Biochemist: The target is an HK97 gp10 family phage protein from Actinomycetota.

Target sequence: MSNERSQREQDARRRLDMVAAAARNESAAAQVLVDEFVAEAKRRGLRPEPLQAVLLNGTRVKSDQEGWYLNSRRTLAIAPDGRFFQLLATGSFLTRFTGVRLHPSPPPIEVGRGGRDGETGDLKDFLARTLDEYSRRQA

Starting minibinder: RRRRRFFSELASEYMNQLRSRLNRIIFMLLQGEDKEEIRREARELRPLSQLFQYQERRYGGSDDEEVNDFFDWIEEMIDDILFVVD

In silico complex, binder last:
């Protein structure tokens, strides 16, 4: 095992450590905001709705989860138990008929990061808007 | 003119999915989970990333340097993971 290989492994581990630390801190901060949103949604009596996933071709398919959509494209959602869902799915052609089982992911502190569409911003703002929109729609 | 597809409007979403999967694999590695399982997860992530990149190039209608840099970064992280667990 060469000195170059050992140094490369150390460098790779340092990069991976940095990524992991940043990700952990971000999701922990975001989850606090998500939990606060869920508590407020329940206090207001906001009814969750069945969540649809979206396939890469744009097709909407049924899923196994209920919750509140966070954005106008309906690609992000929060379940009543505080789990966060990204609704983009990679299913097969059969998925249009069977639906999908959603798996939770850590929430981001900033929505739309790295994207070039017009829907970006702090998670906090998306959550506040969502509370107001569901309150108005269900009032 | 190129037919607009839903995928370009989902760029941030598929990047977030890839980032989430990558972070999970890195957590597995740093917690000392089974190396063969980590290899499997990383090798499955690569074709998923390539699929999203292909869909974006074919249907997104954009040659955004930031999006291309993101996919390059994902590939670099996968290579790092696989090198470390080799």
């Amino acid at each position: 095992m060469s000195n170059e290989r050992s140094q490369r492994e150390q460098d790779a581990r340092r990069r991976l450590d940095m990524v992991a630390a940043a990700a952990r801190n971000e999701s922990a901060a975001a989850q606090v905001l998500v939990d606060e949103f869920v508590a407020e949604a329940k206090r207001r009596g906001l009814r969750p709705e069945p969540l649809q996933a979206v396939l890469l071709n744009g097709t909407r398919v049924k899923s196994d989860q209920e919750g509140w959509y966070l954005n106008s494209r309906r690609t992000l959602a929060i379940a009543p138990d505080g789990r966060f869902f990204q609704l983009l799915a990679t299913g097969s052609f059969l998925t249009r008929f069977t639906g999908v089982r959603l798996h939770p992911s850590p929430p981001p502190i900033e929505v739309g990061r790295g994207g070039r569409d017009g829907e970006t911003g702090d998670l906090k703002d998306f959550l506040a808007r969502t509370l107001d929109e569901y309150s108005r729609r269900q009032a | 003119r190129r037919r607009r597809r839903f995928f370009s409007e989902l760029a941030s979403e598929y990047m977030n999915q890839l980032r989430s999967r990558l972070n999970r694999i890195i957590f597995m590695l740093l917690q000392g989970e089974d190396k063969e399982e980590i290899r499997r997860e990383a090798r499955e992530l690569r074709p998923l990333s390539q699929l999203f990149q292909y869909q974006e190039r074919r249907y997104g209608g954009s040659d955004d340097e930031e999006v291309n840099d993101f996919f390059d970064w994902i590939e670099e992280m996968i290579d790092d993971i696989l090198f470390v667990v080799d």

Structural biologist: All structures and effects on binding here are a prediction model's presumably reasonable guesses, not measurements.

Biochemist: In the first round, do the binder substitutions F6M, E9F, S12T and W73Y raise, lower or preserve binding?

Structural biologist: They lower predicted binding. M6 loses the phenylalanine's contacts with target V54 and G58, and Y73 only grazes target V19. F9 and T12 find some packing, but binder E13 loses its salt bridge to target R73. The losses may outweigh the gains.

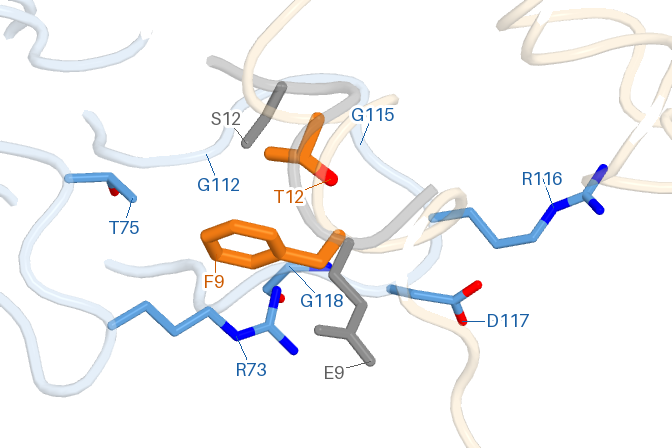
S12T and E9F near target R73, T75, G112 and G115, with old side chains gray, new ones orange and target residues blue. Dashes in these pictures mark polar contacts in a single prediction; a bond that most other predictions lack is treated as absent in the text.

Biochemist: Does the L10I, Q31Y, L51F, F83D variant hold on more tightly?

Structural biologist: Seemingly not; its predicted grip loosens greatly. Binder F83 rests against target R5, R8 and E9, whereas the short aspartate hardly reaches that helix. Lost aromatic packing may outweigh Y31's new hydrogen bond to target R24.

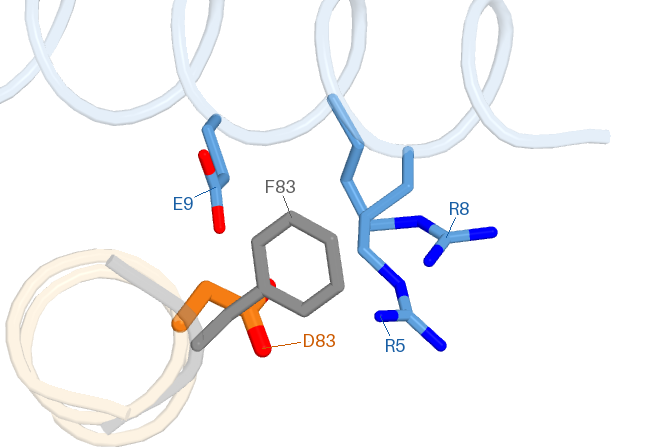
F83D beside target R5, R8 and E9.

Biochemist: How do F6I, E9Q, A11F and S12L affect the thermodynamic favourability of binding?

Structural biologist: It goes down in the model. Position 6 again lets go of target V54 and G58, and F11 finds no lasting partner. L12 meets target G115 instead of G112, while binder M15 leaves target G114, suggesting that bulk disturbs the fit along this loop.

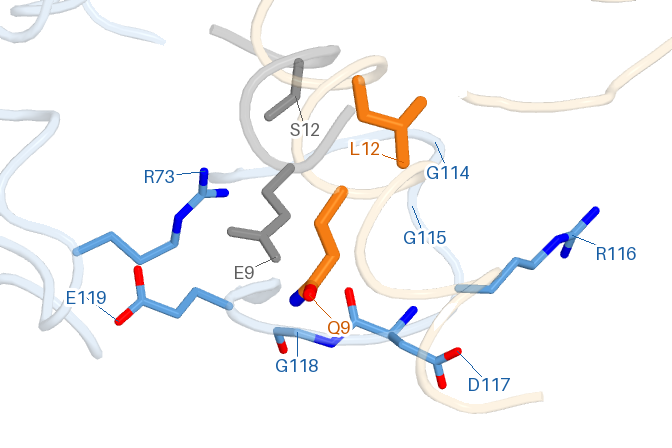
S12L and E9Q near target R73, G115 and D117.

Biochemist: Should the combination S12K, E56D, D64W and F83Q be avoided?

Structural biologist: Yes, predicted binding drops sharply. The shorter D56 loses the salt bridge to target R116, K12 merely brushes the target's 112–114 loop, and Q83 gives up target R5 and E9. The whole binder shifts, making blame hard to assign.

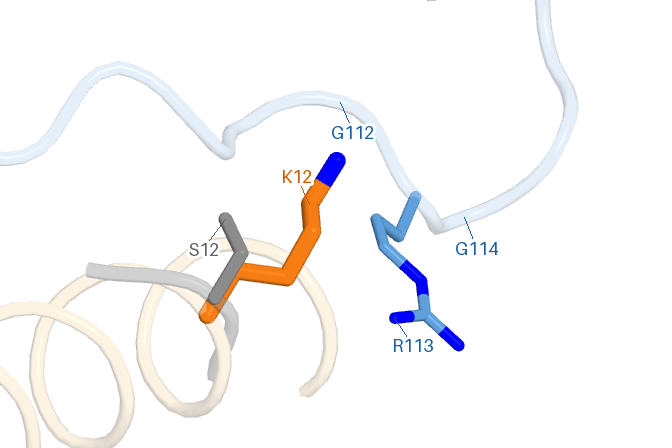
S12K near target G112, R113 and G114, with the old binder overlaid on the new pose.

Biochemist: Do E9K, N16D, I26K and F27Q raise, lower or preserve binding?

Structural biologist: They are predicted to lower it. K26 brings charge against nonpolar target L16, V19 and A20, probably a poor match. Q27 trades aromatic packing on target A20 and R24 for a backbone hydrogen bond. D16 bonds to target Q86, but binder Q17 and S20 lose their bonds there.

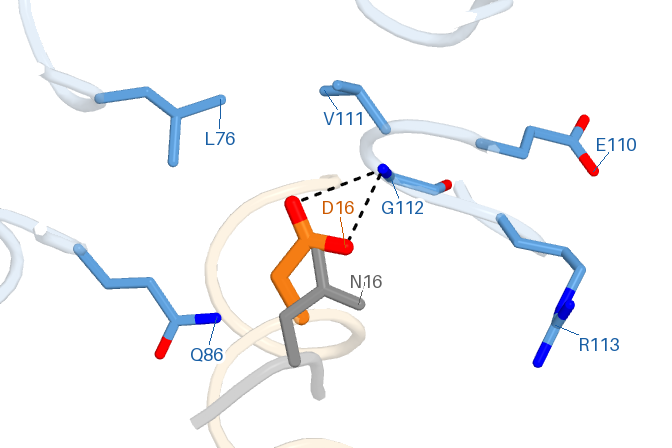
N16D near target Q86, G112 and R113.

Biochemist: Does the L48T, F83D variant hold on more tightly?

Structural biologist: Seemingly not; its modelled grip loosens. D83 forms a salt bridge with target R8 but sacrifices the ring's broader packing. Binder L48 only skims target T90, so position 83 is the likelier cause, though not isolated.

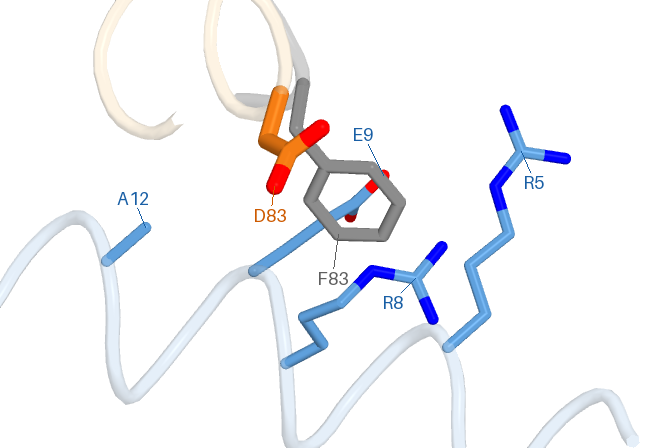
F83D beside target R5, R8, E9 and A12.

Biochemist: What happens to the favourability of binding with S12G and D64R?

Structural biologist: It goes up in the prediction, so this becomes the incumbent. Where serine packs against target G112, glycine lies lightly along G112 to G115, perhaps leaving that loop more room. R64 gains a hydrogen bond to target G114's backbone, despite the nearby positive charge of target R116. Either substitution could be responsible.

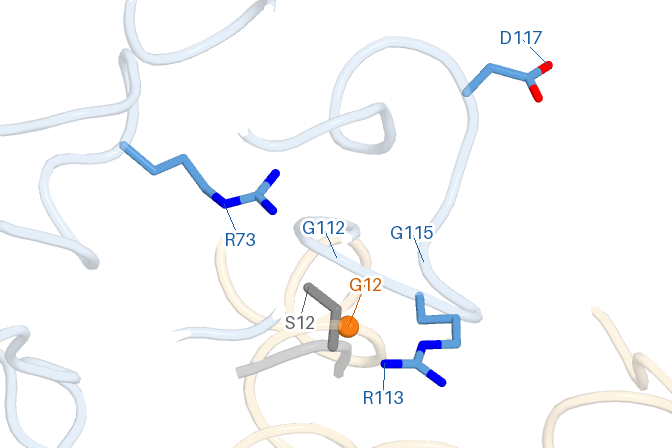
S12G near target G112, R113 and G115.

Biochemist: On that incumbent, should R19Q, Q55H, R64K and E66S be avoided?

Structural biologist: Together, yes; computed binding falls steeply. None of the new residues keeps a stable target contact. Q19 removes possible repulsion from target R113 but also the packing against it, and K64, although still positive, loses the bond to target G114.

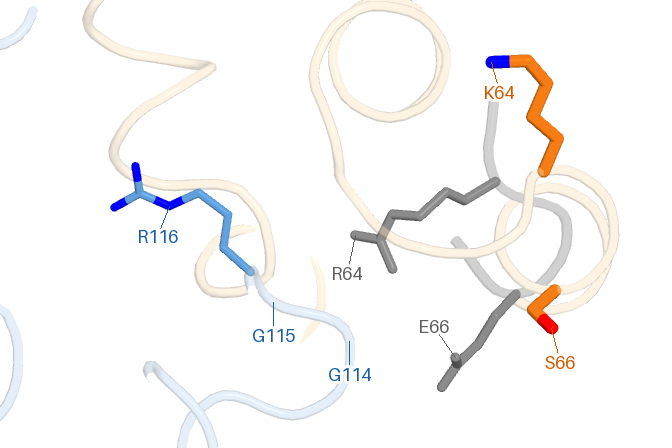
R64K and E66S near target G114, G115 and R116.

Biochemist: Do R2Q, A11I, N16H and E56Y raise, lower or preserve binding?

Structural biologist: They raise predicted binding, and all four carry forward. H16 keeps asparagine's hydrogen bond to target Q86 and adds packing against target F84, Q86 and P108. A polar ring can do both jobs, making it the plausible contributor, though unproven. Q2 and Y56 make no lasting contact, and I11 remains marginal.

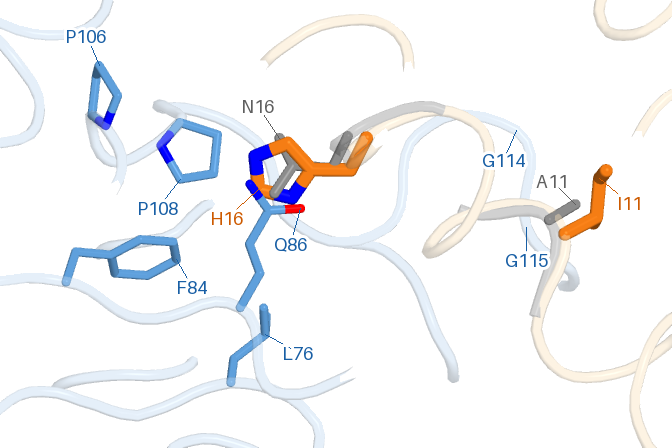
N16H and A11I near target F84, Q86, P108 and G114.

Biochemist: Does the E13R, I26V, E66K, D80Y variant grip more tightly?

Structural biologist: Seemingly not; its predicted hold is far weaker. R13 gains salt bridges to target D117 and E119 but sits near positive target R73. The smaller V26 loses target V19, and Y80 replaces a salt bridge to target R15 with a hydrogen bond. Binder R64 and W73 also lose contacts.

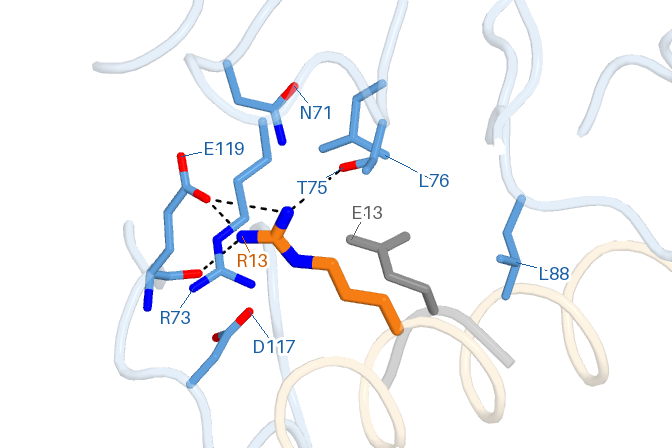
E13R near target R73, T75, D117 and E119.

Biochemist: How do M15R and H16D affect the favourability of binding?

Structural biologist: It is predicted to go down. R15 adds contact with target R113, but D16 forfeits the ring's packing on target F84 and P108. As with the earlier aspartate here, binder Q17 loses its backbone hydrogen bond to target Q86.

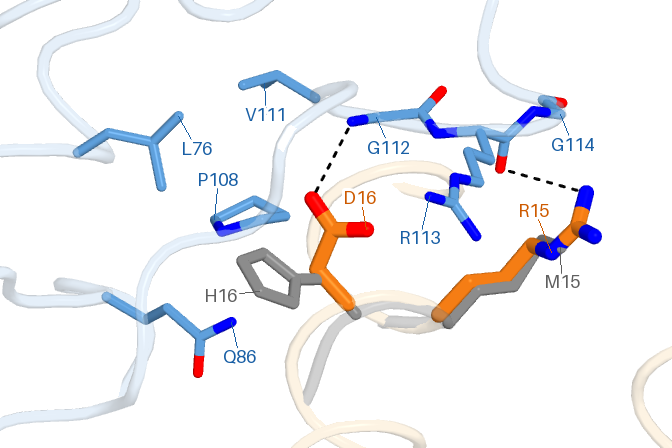
H16D and M15R near target Q86, P108, R113 and G114.

Biochemist: Should the set E9G, E13R, Y14R and E66N be avoided?

Structural biologist: Yes, expected binding drops greatly. G9 cannot keep the incumbent's salt bridge to target R73, and R13 puts positive charge beside that arginine. R14 loses tyrosine's packing on target L56 and L88. The binder shifts, perhaps because both charge pairing and nonpolar cover suffer.

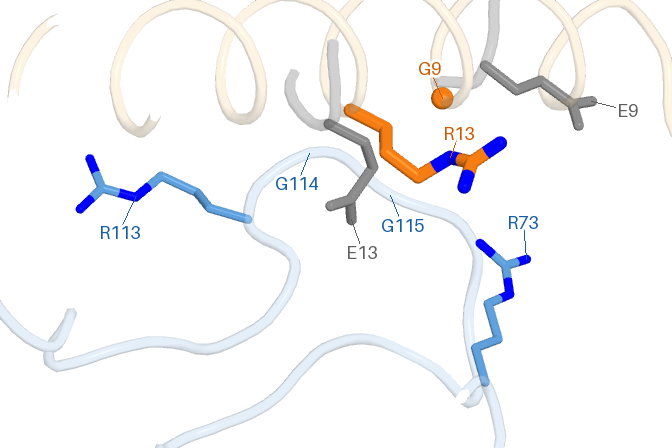
E13R and E9G near target R73, G114 and G115, with the old binder overlaid on the new pose.

Biochemist: Do E9L, R19K, S20E and L29S raise, lower or preserve binding?

Structural biologist: They lower it in the model. L9 loses the salt bridge to target R73, and E20 exchanges serine's hydrogen bond to target Q86 for contact with target P106. K19's new salt bridge to target E26 apparently cannot compensate.

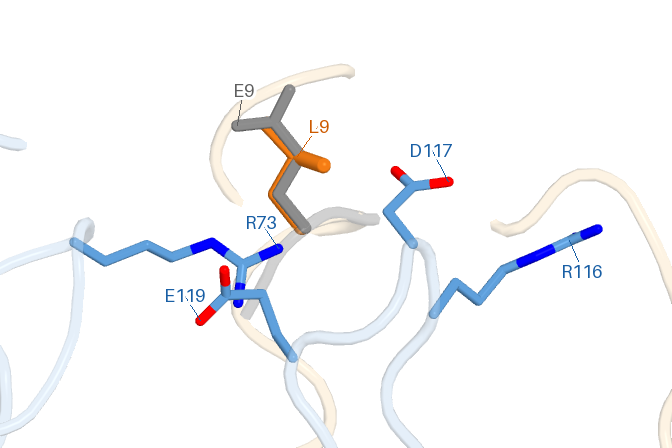
E9L near target R73, R116 and D117.

Biochemist: Does the R1S, S20T variant hold on more tightly?

Structural biologist: Seemingly not; its predicted grip stays similar, and the incumbent stands. Threonine retains a hydroxyl and the hydrogen bond to target Q86, while position 1 has no regular target partner either way.

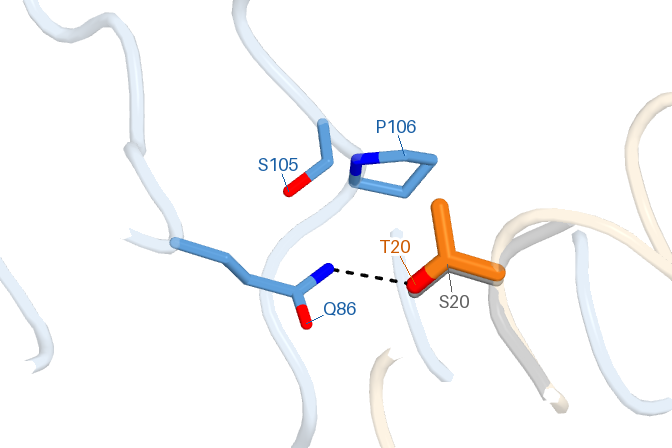
S20T near target Q86, S105 and P106.

Biochemist: How does the favourability of binding respond to M15R and Q17W?

Structural biologist: It goes down, by prediction. W17 keeps glutamine's hydrogen bonds to target Q86 and L88 and adds packing, while R15 swaps packing on target G114 for a hydrogen bond. The contacts do not clearly explain the decline.

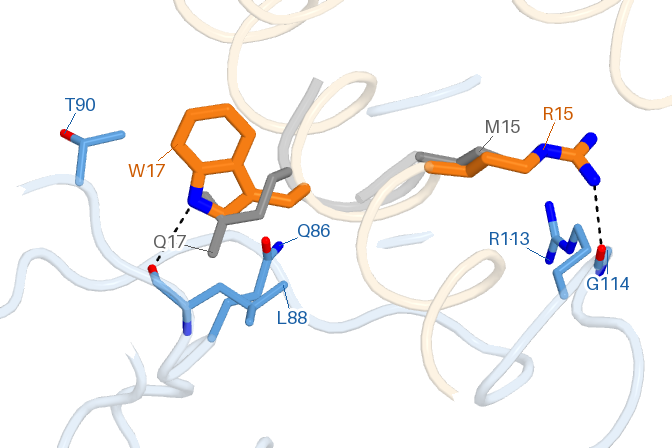
Q17W and M15R near target Q86, L88, T90 and G114.

Biochemist: Should E13A with Q17W be avoided?

Structural biologist: Not necessarily; the pair is predicted to be neutral, and the incumbent stays. A13 still touches target T75 without glutamate's hydrogen bond, and W17 lies against target L88 and T90. This casts suspicion on M15R in the previous round, although E13A could be offsetting a cost of tryptophan.

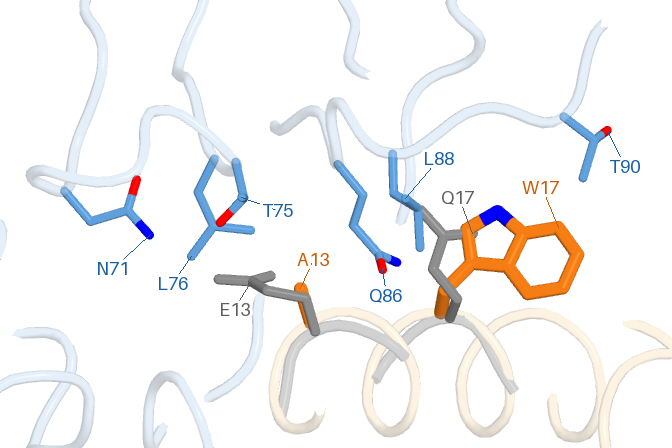
Q17W and E13A near target T75, Q86, L88 and T90.

Biochemist: Which design comes out best overall?

Structural biologist: The round nine incumbent, carrying R2Q, A11I, S12G, N16H, E56Y and D64R. It is predicted to bind better than the start, with a confidently modelled interface.

Final sequence: RQRRRFFSELIGEYMHQLRSRLNRIIFMLLQGEDKEEIRREARELRPLSQLFQYQYRRYGGSDREEVNDFFDWIEEMIDDILFVVD

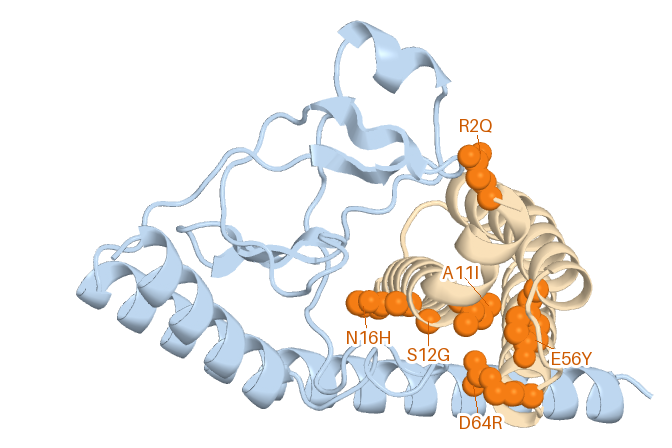
The final complex, with the target pale blue, the binder pale orange and side chains that differ from the start as orange spheres.

Biochemist: What does this target want from a binder?

Structural biologist: Substitutions come in groups, so preferences at single positions are inferences. Along the target's first helix, the predictions favor nonpolar cover from binder I26, F27, W73, I81 and F83, with acidic D80 pairing with target R15. Binder aromatics F6, Y14 and F52 cover the patch around target V54, L56 and L88.

Around target Q86, they favor a hydrogen-bonding ring at binder 16, an intact backbone bond at 17, and a small hydroxyl side chain at 20. Beside the target's glycine-rich loop, they favor binder G12, M15 and R64, with an acid at binder 9 facing target R73.

Biochemist: And what should a designer avoid?

Structural biologist: The predictions disfavor designs that remove the binder's rings at 6 or 83, enlarge 12, put arginine at 13 or 15, or put aspartate at 16. New salt bridges and hydrogen bonds repeatedly fail to rescue predicted binding when existing packing is lost.